The binder covers a compact patch on a bacterial DUF2924 domain-containing protein: a short helix and its neighbouring strand and loops, where small side chains are bordered by charged and aromatic ones.

Target sequence: MHLRQSGDWIAKGVRFPAGTEFRAHHKGQTYLARVESGALVLNGKRYDSPSAAAVSITGSAVNGWRFWEGRLPGEASWKMIESLRRSVK

Starting nanobody (VHH) sequence: EVQLVESGGGLVRAGGSLRLSCAASLRTGNFGYYVMGWFRQDPGKEREFVAAIRIFDGSTSYPDSVKGRFTISKDNARNAVYLQMNNLKPEDTAVYYCAVDRDLVELSEEADYWGQGTQVTVSS

Co-folded model of the target and the binder:
Amino acid sequence: MHLRQSGDWIAKGVRFPAGTEFRAHHKGQTYLARVESGALVLNGKRYDSPSAAAVSITGSAVNGWRFWEGRLPGEASWKMIESLRRSVK
Amino acid sequence: EVQLVESGGGLVRAGGSLRLSCAASLRTGNFGYYVMGWFRQDPGKEREFVAAIRIFDGSTSYPDSVKGRFTISKDNARNAVYLQMNNLKPEDTAVYYCAVDRDLVELSEEADYWGQGTQVTVSS
Repeated sequence: MHLRQSGDWIAKGVRFPAGTEFRAHHKGQTYLARVESGALVLNGKRYDSPSAAAVSITGSAVNGWRFWEGRLPGEASWKMIESLRRSVK
Repeated sequence: EVQLVESGGGLVRAGGSLRLSCAASLRTGNFGYYVMGWFRQDPGKEREFVAAIRIFDGSTSYPDSVKGRFTISKDNARNAVYLQMNNLKPEDTAVYYCAVDRDLVELSEEADYWGQGTQVTVSS
């Protein structure tokens, strides 16, 4: 587990373990990203927030927490990542 | 990681002006994806939002208490934002804190990084 601590990404109090997957749909295309080496990686580029990654796709300001769905390692379903910020509901 | 350096505070007479500066020092990340701005706090009170600018598109936000008197601007080349404060009133006296959020939605009390604060005192 020692090696896995450096691979997790923490954003806005939410812990995304290494290997967490992200999915978004925009203008008929599906985009996939994942946590690698402590960051959200999309198309080989690192982003330090979901919104920065989303803007790279859309070209306009968007709320990345309402743009991306996430799936944590070992989970079967996708969730809008904004719901994880209020994981206590 | 981001470090913030504030400057420009001081003592000014009511009706006067001050300009606050906040420069961001980045090890990683991209200044263009940040929201930056200012909060202020009177002793014994909660912090109050003052101004924010979204670096990506330059859009700004102000509460009614300062709208029309304060203007936030950015300098992408210097990774900095500025708060021009005009027609200052004694009730503007506070410690002003620079803040930055790496998520470009809006600036809030949950901002990722905060400055140490700069005192603004408005005398009558």

Residues are numbered sequentially along each chain, without an antibody numbering scheme. All structures and outcomes come from a model's prediction and assessment of the interface, and nothing is measured in the laboratory. Each variant is made from and compared with the template, the best design so far, which is initially the starting nanobody.

## Variant 1: position 112

With valine in place of Asp112 in CDR3, the binder underperforms the template in silico. The aspartate forms a salt bridge with target Lys12, which an uncharged valine cannot do. The variant has no reliably predicted pose, so the lost charge pair is only a likely explanation.

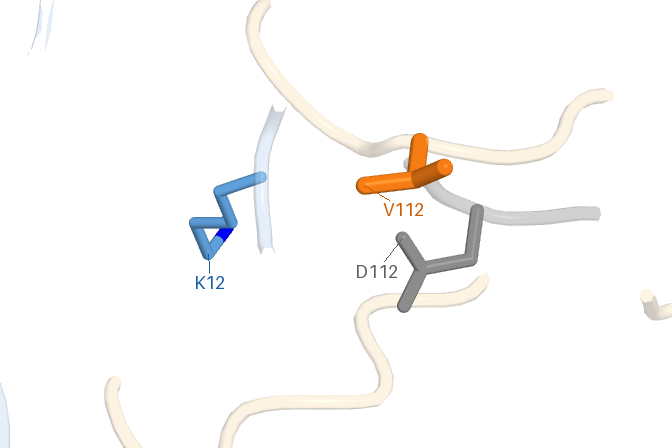
Valine (orange) in place of binder Asp112 (gray), with target Lys12 (blue). Each close-up shows one of several predicted models, with close polar atoms joined by dashes; only those that persist from model to model count as bonds in the text.

## Variant 2: positions 56 and 112

Leucine in place of Phe56 in CDR2, together with asparagine in place of Asp112, underperforms in silico. In the template, Phe56 rests against target Val55, Gly59 and Ser60. The model cannot place the variant with confidence, and either the missing ring or the missing charge opposite target Lys12 could be responsible.

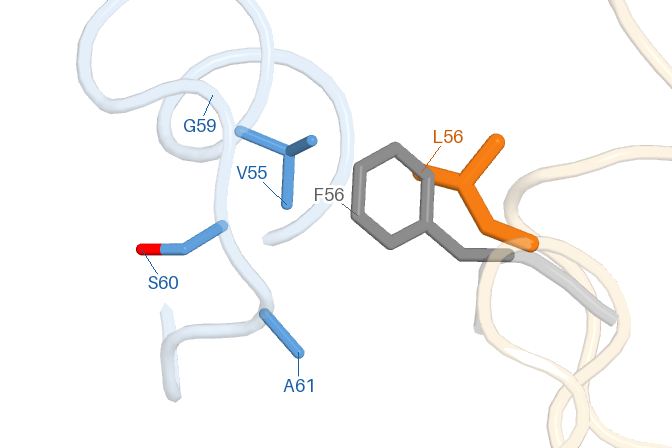
Leucine in place of Phe56, overlaid on the template's pose beside target Val55, Gly59, Ser60 and Ala61.

## Variant 3: positions 33 and 101

This variant carries phenylalanine in place of Tyr33 in CDR1 and glycine in place of Asp101 in CDR3, and it underperforms greatly in silico. Tyr33 lies against target Ala52 and Val55, while Asp101 pairs with target Lys12. No dependable pose emerges. The changes remove a hydroxyl and a charge and may loosen CDR3, but these effects cannot be separated.

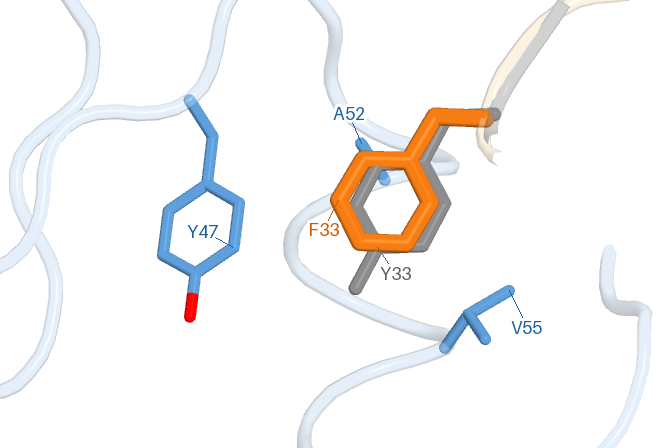
Phenylalanine in place of Tyr33, overlaid on the template's pose beside target Tyr47, Ala52 and Val55.

## Variant 4: positions 104 and 105

Serine in place of Leu104 and proline in place of Val105, both in CDR3, underperform by a wide margin in silico. Leu104 sits among target Ser51, Val55 and Ala61, and Val105 meets target Asn63. The new contacts are uncertain, but serine offers less nonpolar surface and proline may distort the loop.

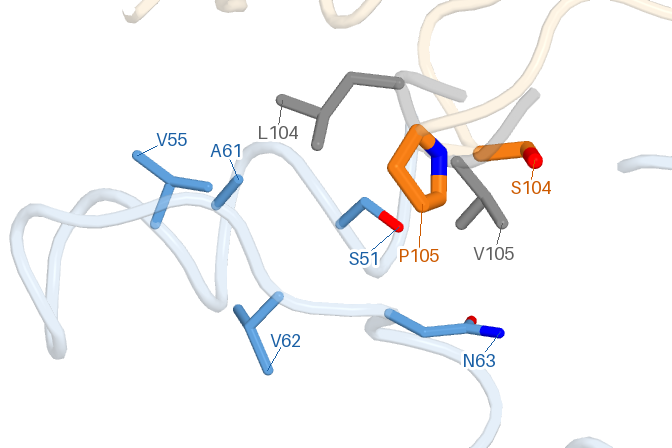
Serine in place of Leu104 and proline in place of Val105, with target Ser51, Val55, Ala61 and Asn63.

## Variant 5: positions 56 and 104

Given glutamate in place of Phe56 and aspartate in place of Leu104, the nanobody heavily underperforms in silico. Both original side chains cover target Val55 and its surroundings. Burying carboxylates there would probably be costly, although the predicted complex is too uncertain to show this.

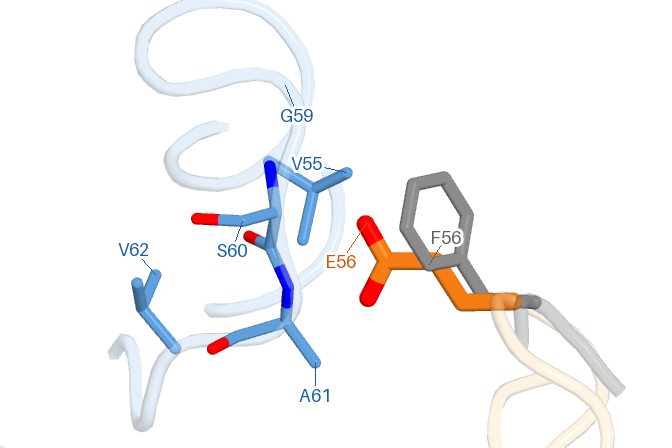
Glutamate in place of Phe56, superimposed on the template's pose near target Val55 and Gly59 to Val62.

## Variant 6: positions 56 and 103

Tryptophan in place of both Phe56 and Asp103 yields a variant that underperforms sharply in silico. Asp103, in CDR3, touches target Ser49 and hydrogen-bonds to target Ser51 and Trp65. An indole cannot accept hydrogen bonds as a carboxylate does, and either tryptophan may be too bulky. The model finds no convincing arrangement.

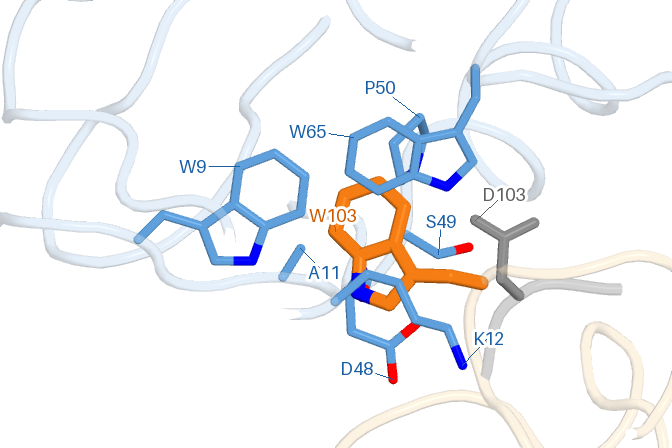
Tryptophan in place of Asp103, superimposed on the template's pose near target Trp9, Lys12, Ser49 and Trp65.

## Variant 7: position 102

Glutamine in place of Arg102 in CDR3 roughly matches the template in silico and is not carried forward. Both residues lie against target Asp48 and make a backbone hydrogen bond to target Ser49. Glutamine adds a hydrogen bond to Asp48, which binder Asn30 now also contacts, with no net benefit. The positive charge therefore seems dispensable.

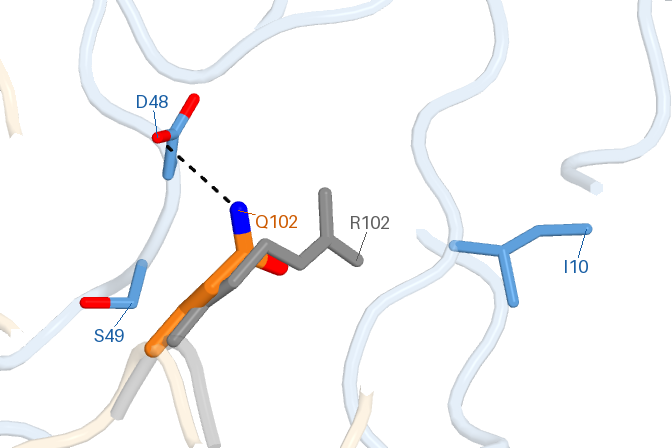
Glutamine in place of Arg102, with target Ile10, Asp48 and Ser49.

## Variant 8: positions 29 and 111

With serine in place of Gly29 in CDR1 and tryptophan in place of Ala111 in CDR3, the variant outperforms in silico and becomes the template. Gly29 only grazes target Asp48, and serine has no persistent contact. Ala111 has none either, and tryptophan merely brushes target Lys12.

Binder Asn30, however, now settles against target Asp48 and hydrogen-bonds to the target backbone at Arg46 and Asp48. The benefit may thus be indirect, through the seating of CDR1, and neither change can be credited alone.

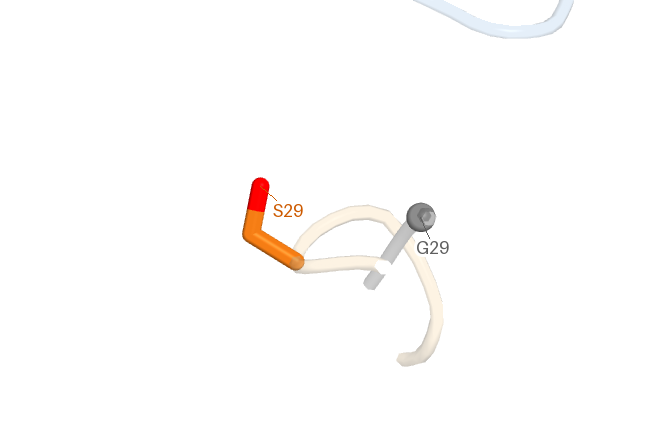
Serine in place of Gly29, with the earlier binder overlaid on the new pose and no target residue close enough to draw.

## Variant 9: positions 34 and 56

Arginine in place of Tyr34 in CDR1, combined with tyrosine in place of Phe56, greatly underperforms the new template in silico. Tyr34 both contacts and hydrogen-bonds to target Asp48. Arginine could in principle pair with that aspartate, yet no trustworthy pose results. Its shape may not suit, or the added hydroxyl at binder position 56 may fit poorly near target Gly59 and Ser60.

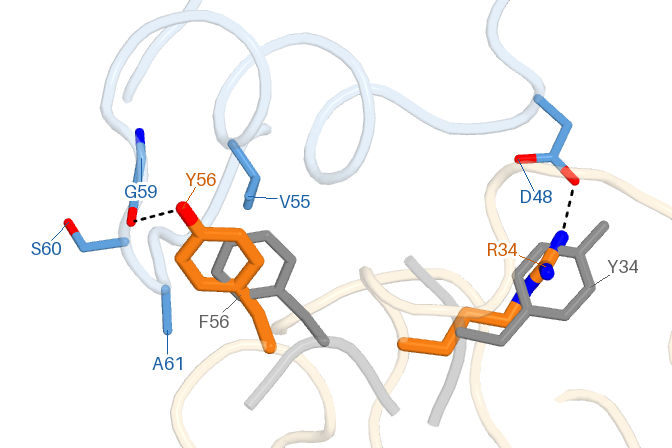
Arginine in place of Tyr34 and tyrosine in place of Phe56, with target Asp48, Val55, Gly59 and Ser60.

## Variant 10: position 102

A binder with histidine in place of Arg102 underperforms in silico. Histidine keeps both the contact with target Asp48 and the backbone hydrogen bond to target Ser49, so the contacts do not explain the decline.

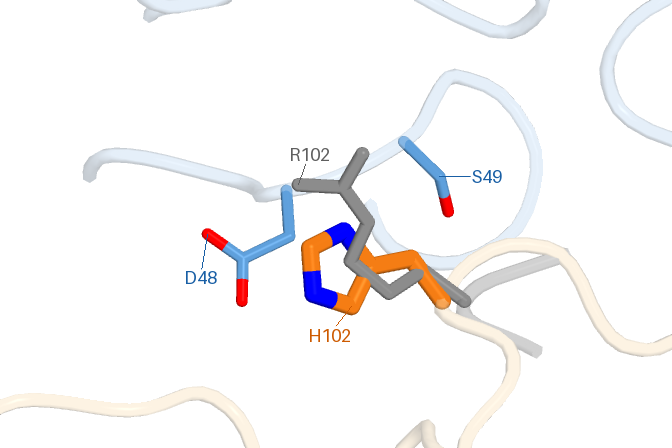
Histidine in place of Arg102, with target Asp48 and Ser49.

## Variant 11: positions 33 and 54

Leucine in place of Tyr33, with valine in place of Arg54 in CDR2, underperforms severely in silico. In this template Tyr33 spans target Tyr47, Ala52 and Val55, whereas leucine reaches only Ala52. Valine loses the arginine's contact with target Ala61, and binder Asn30 lets go of target Arg46 and Asp48.

New contacts do not compensate: binder Leu104 gains a backbone hydrogen bond to target Ser51 and touches target Val62, and binder Glu109 pairs with target Arg85. The shorter side chains may let the nanobody shift away from its CDR1 contacts.

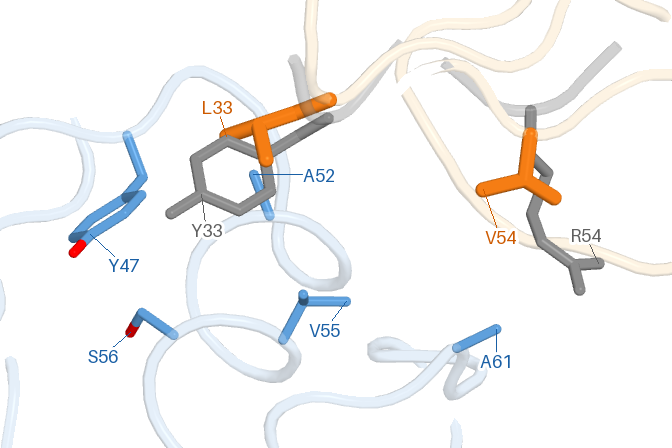
Leucine in place of Tyr33 and valine in place of Arg54, with target Tyr47, Ala52, Val55 and Ala61.

## Variant 12: positions 56 and 103

The combination of serine in place of Phe56 and tyrosine in place of Asp103 underperforms markedly in silico. It removes both the ring over target Val55 and the carboxylate that bonds to target Ser51 and Trp65. Either loss could explain the large drop, and the variant's placement is unresolved.

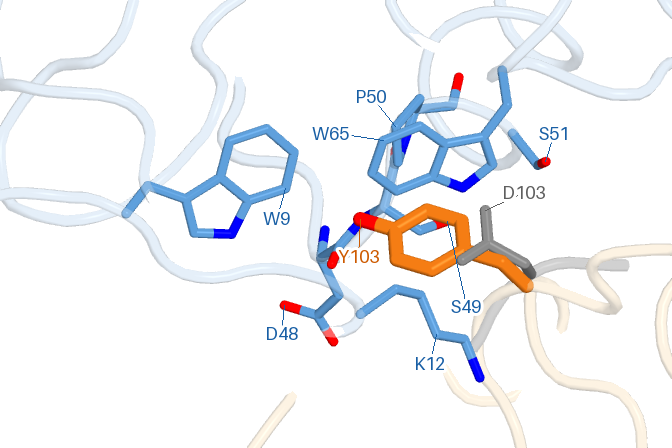
Tyrosine in place of Asp103, overlaid on the template's pose near target Trp9, Ser49, Ser51 and Trp65.

## Variant 13: position 102

Serine in place of Arg102 underperforms in silico. The backbone hydrogen bond to target Ser49 survives, but packing against target Asp48 disappears. Taken with the glutamine and histidine results, this suggests that the position prefers a long, flexible side chain.

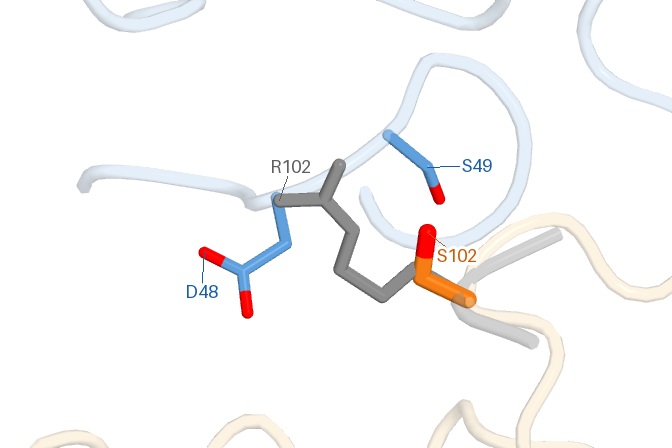
Serine in place of Arg102, with target Asp48 and Ser49.

## Variant 14: positions 54 and 111

With tyrosine in place of Arg54 and glutamine in place of Trp111, the design underperforms by a large margin in silico. Arg54 leans on target Ala61, and Trp111 only skims target Lys12. The variant cannot be positioned reliably, and these modest contacts hardly account for so large an effect.

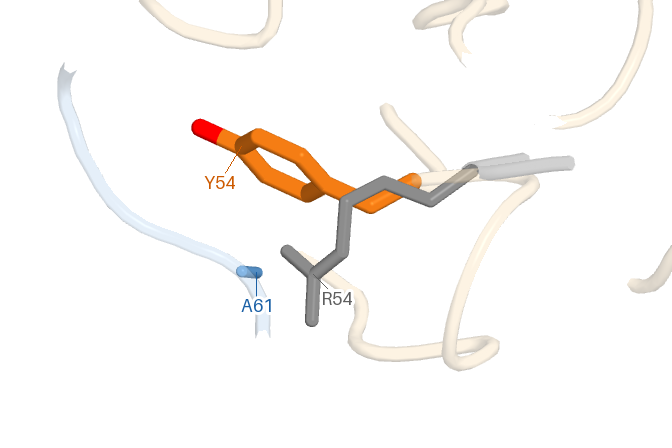
Tyrosine in place of Arg54, with target Ala61.

## Variant 15: positions 30 and 105

Leucine in place of Asn30 and phenylalanine in place of Val105 together outperform in silico, and both enter the template. Leucine gives up the asparagine's hydrogen bonds to the target backbone but still lies against target Tyr47 and Asp48. Where valine meets only target Asn63, phenylalanine also covers target Ala61 and Val62.

Binder Glu106 additionally gains a contact with target Lys12 and a salt bridge with target Arg85. Broader nonpolar coverage plausibly outweighs the lost hydrogen bonds, though neither change is tested alone.

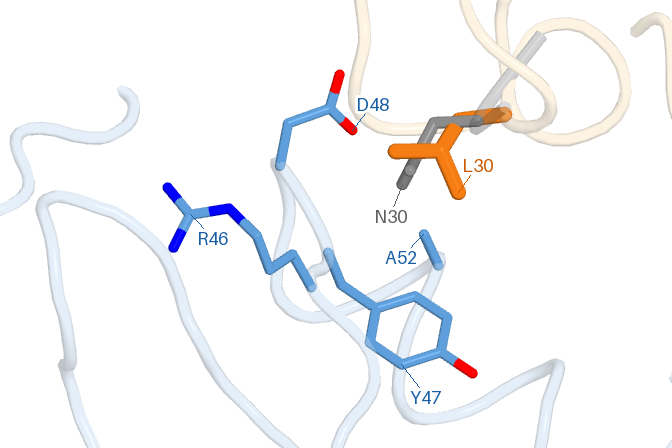
Leucine in place of Asn30, with target Arg46, Tyr47, Asp48 and Ala52.

## Variant 16: position 111

Alanine in place of Trp111, a return to the starting residue, outperforms in silico and is kept. Neither side chain makes a lasting target contact in this setting. Elsewhere, binder Leu104 gains packing against target Ser51, and binder Glu110 loses a backbone hydrogen bond to target Lys12. These shifts do not clearly explain the gain, but the tryptophan appears unnecessary here.

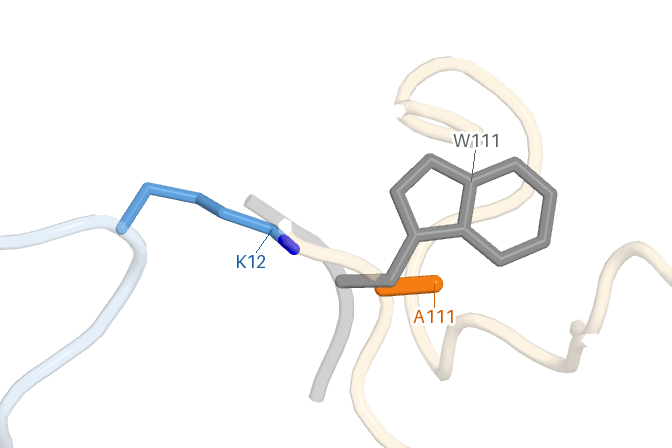
Alanine in place of Trp111, with target Lys12.

## The final design and the target's preferences

Variant 16 is the best design overall and far outperforms the start in silico, with a confidently predicted interface. It carries serine in place of Gly29, leucine in place of Asn30 and phenylalanine in place of Val105.

Final sequence: EVQLVESGGGLVRAGGSLRLSCAASLRTSLFGYYVMGWFRQDPGKEREFVAAIRIFDGSTSYPDSVKGRFTISKDNARNAVYLQMNNLKPEDTAVYYCAVDRDLFELSEEADYWGQGTQVTVSS

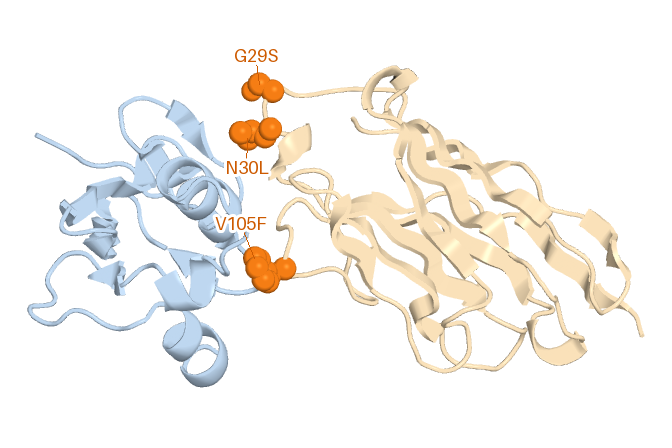
The final complex, with the target pale blue, the binder pale orange and the side chains that differ from the start as orange spheres.

The predictions favor aromatic and aliphatic side chains over the target's helix and adjoining segments. Binder Leu30 and Tyr33 cover the region around target Tyr47, while binder Phe56, Leu104 and Phe105 cover target Val55 and the loop from Gly59 to Asn63.

They also favor matched polar partners: binder Asp103 for target Ser51 and Trp65, binder Tyr34 for target Asp48, and the binder's acidic Asp101 and Glu106 for target Lys12 and Arg85. Binder position 102 bonds through its backbone and does best with arginine or glutamine alongside target Asp48.

Single changes argue against histidine or serine at binder position 102, valine at 112 and, in the final context, tryptophan at 111. Less certainly, because the evidence comes from paired changes, the predictions disfavor smaller or charged residues at binder positions 33, 56 and 104, bulky rings at 103, and loss of the acid at 101.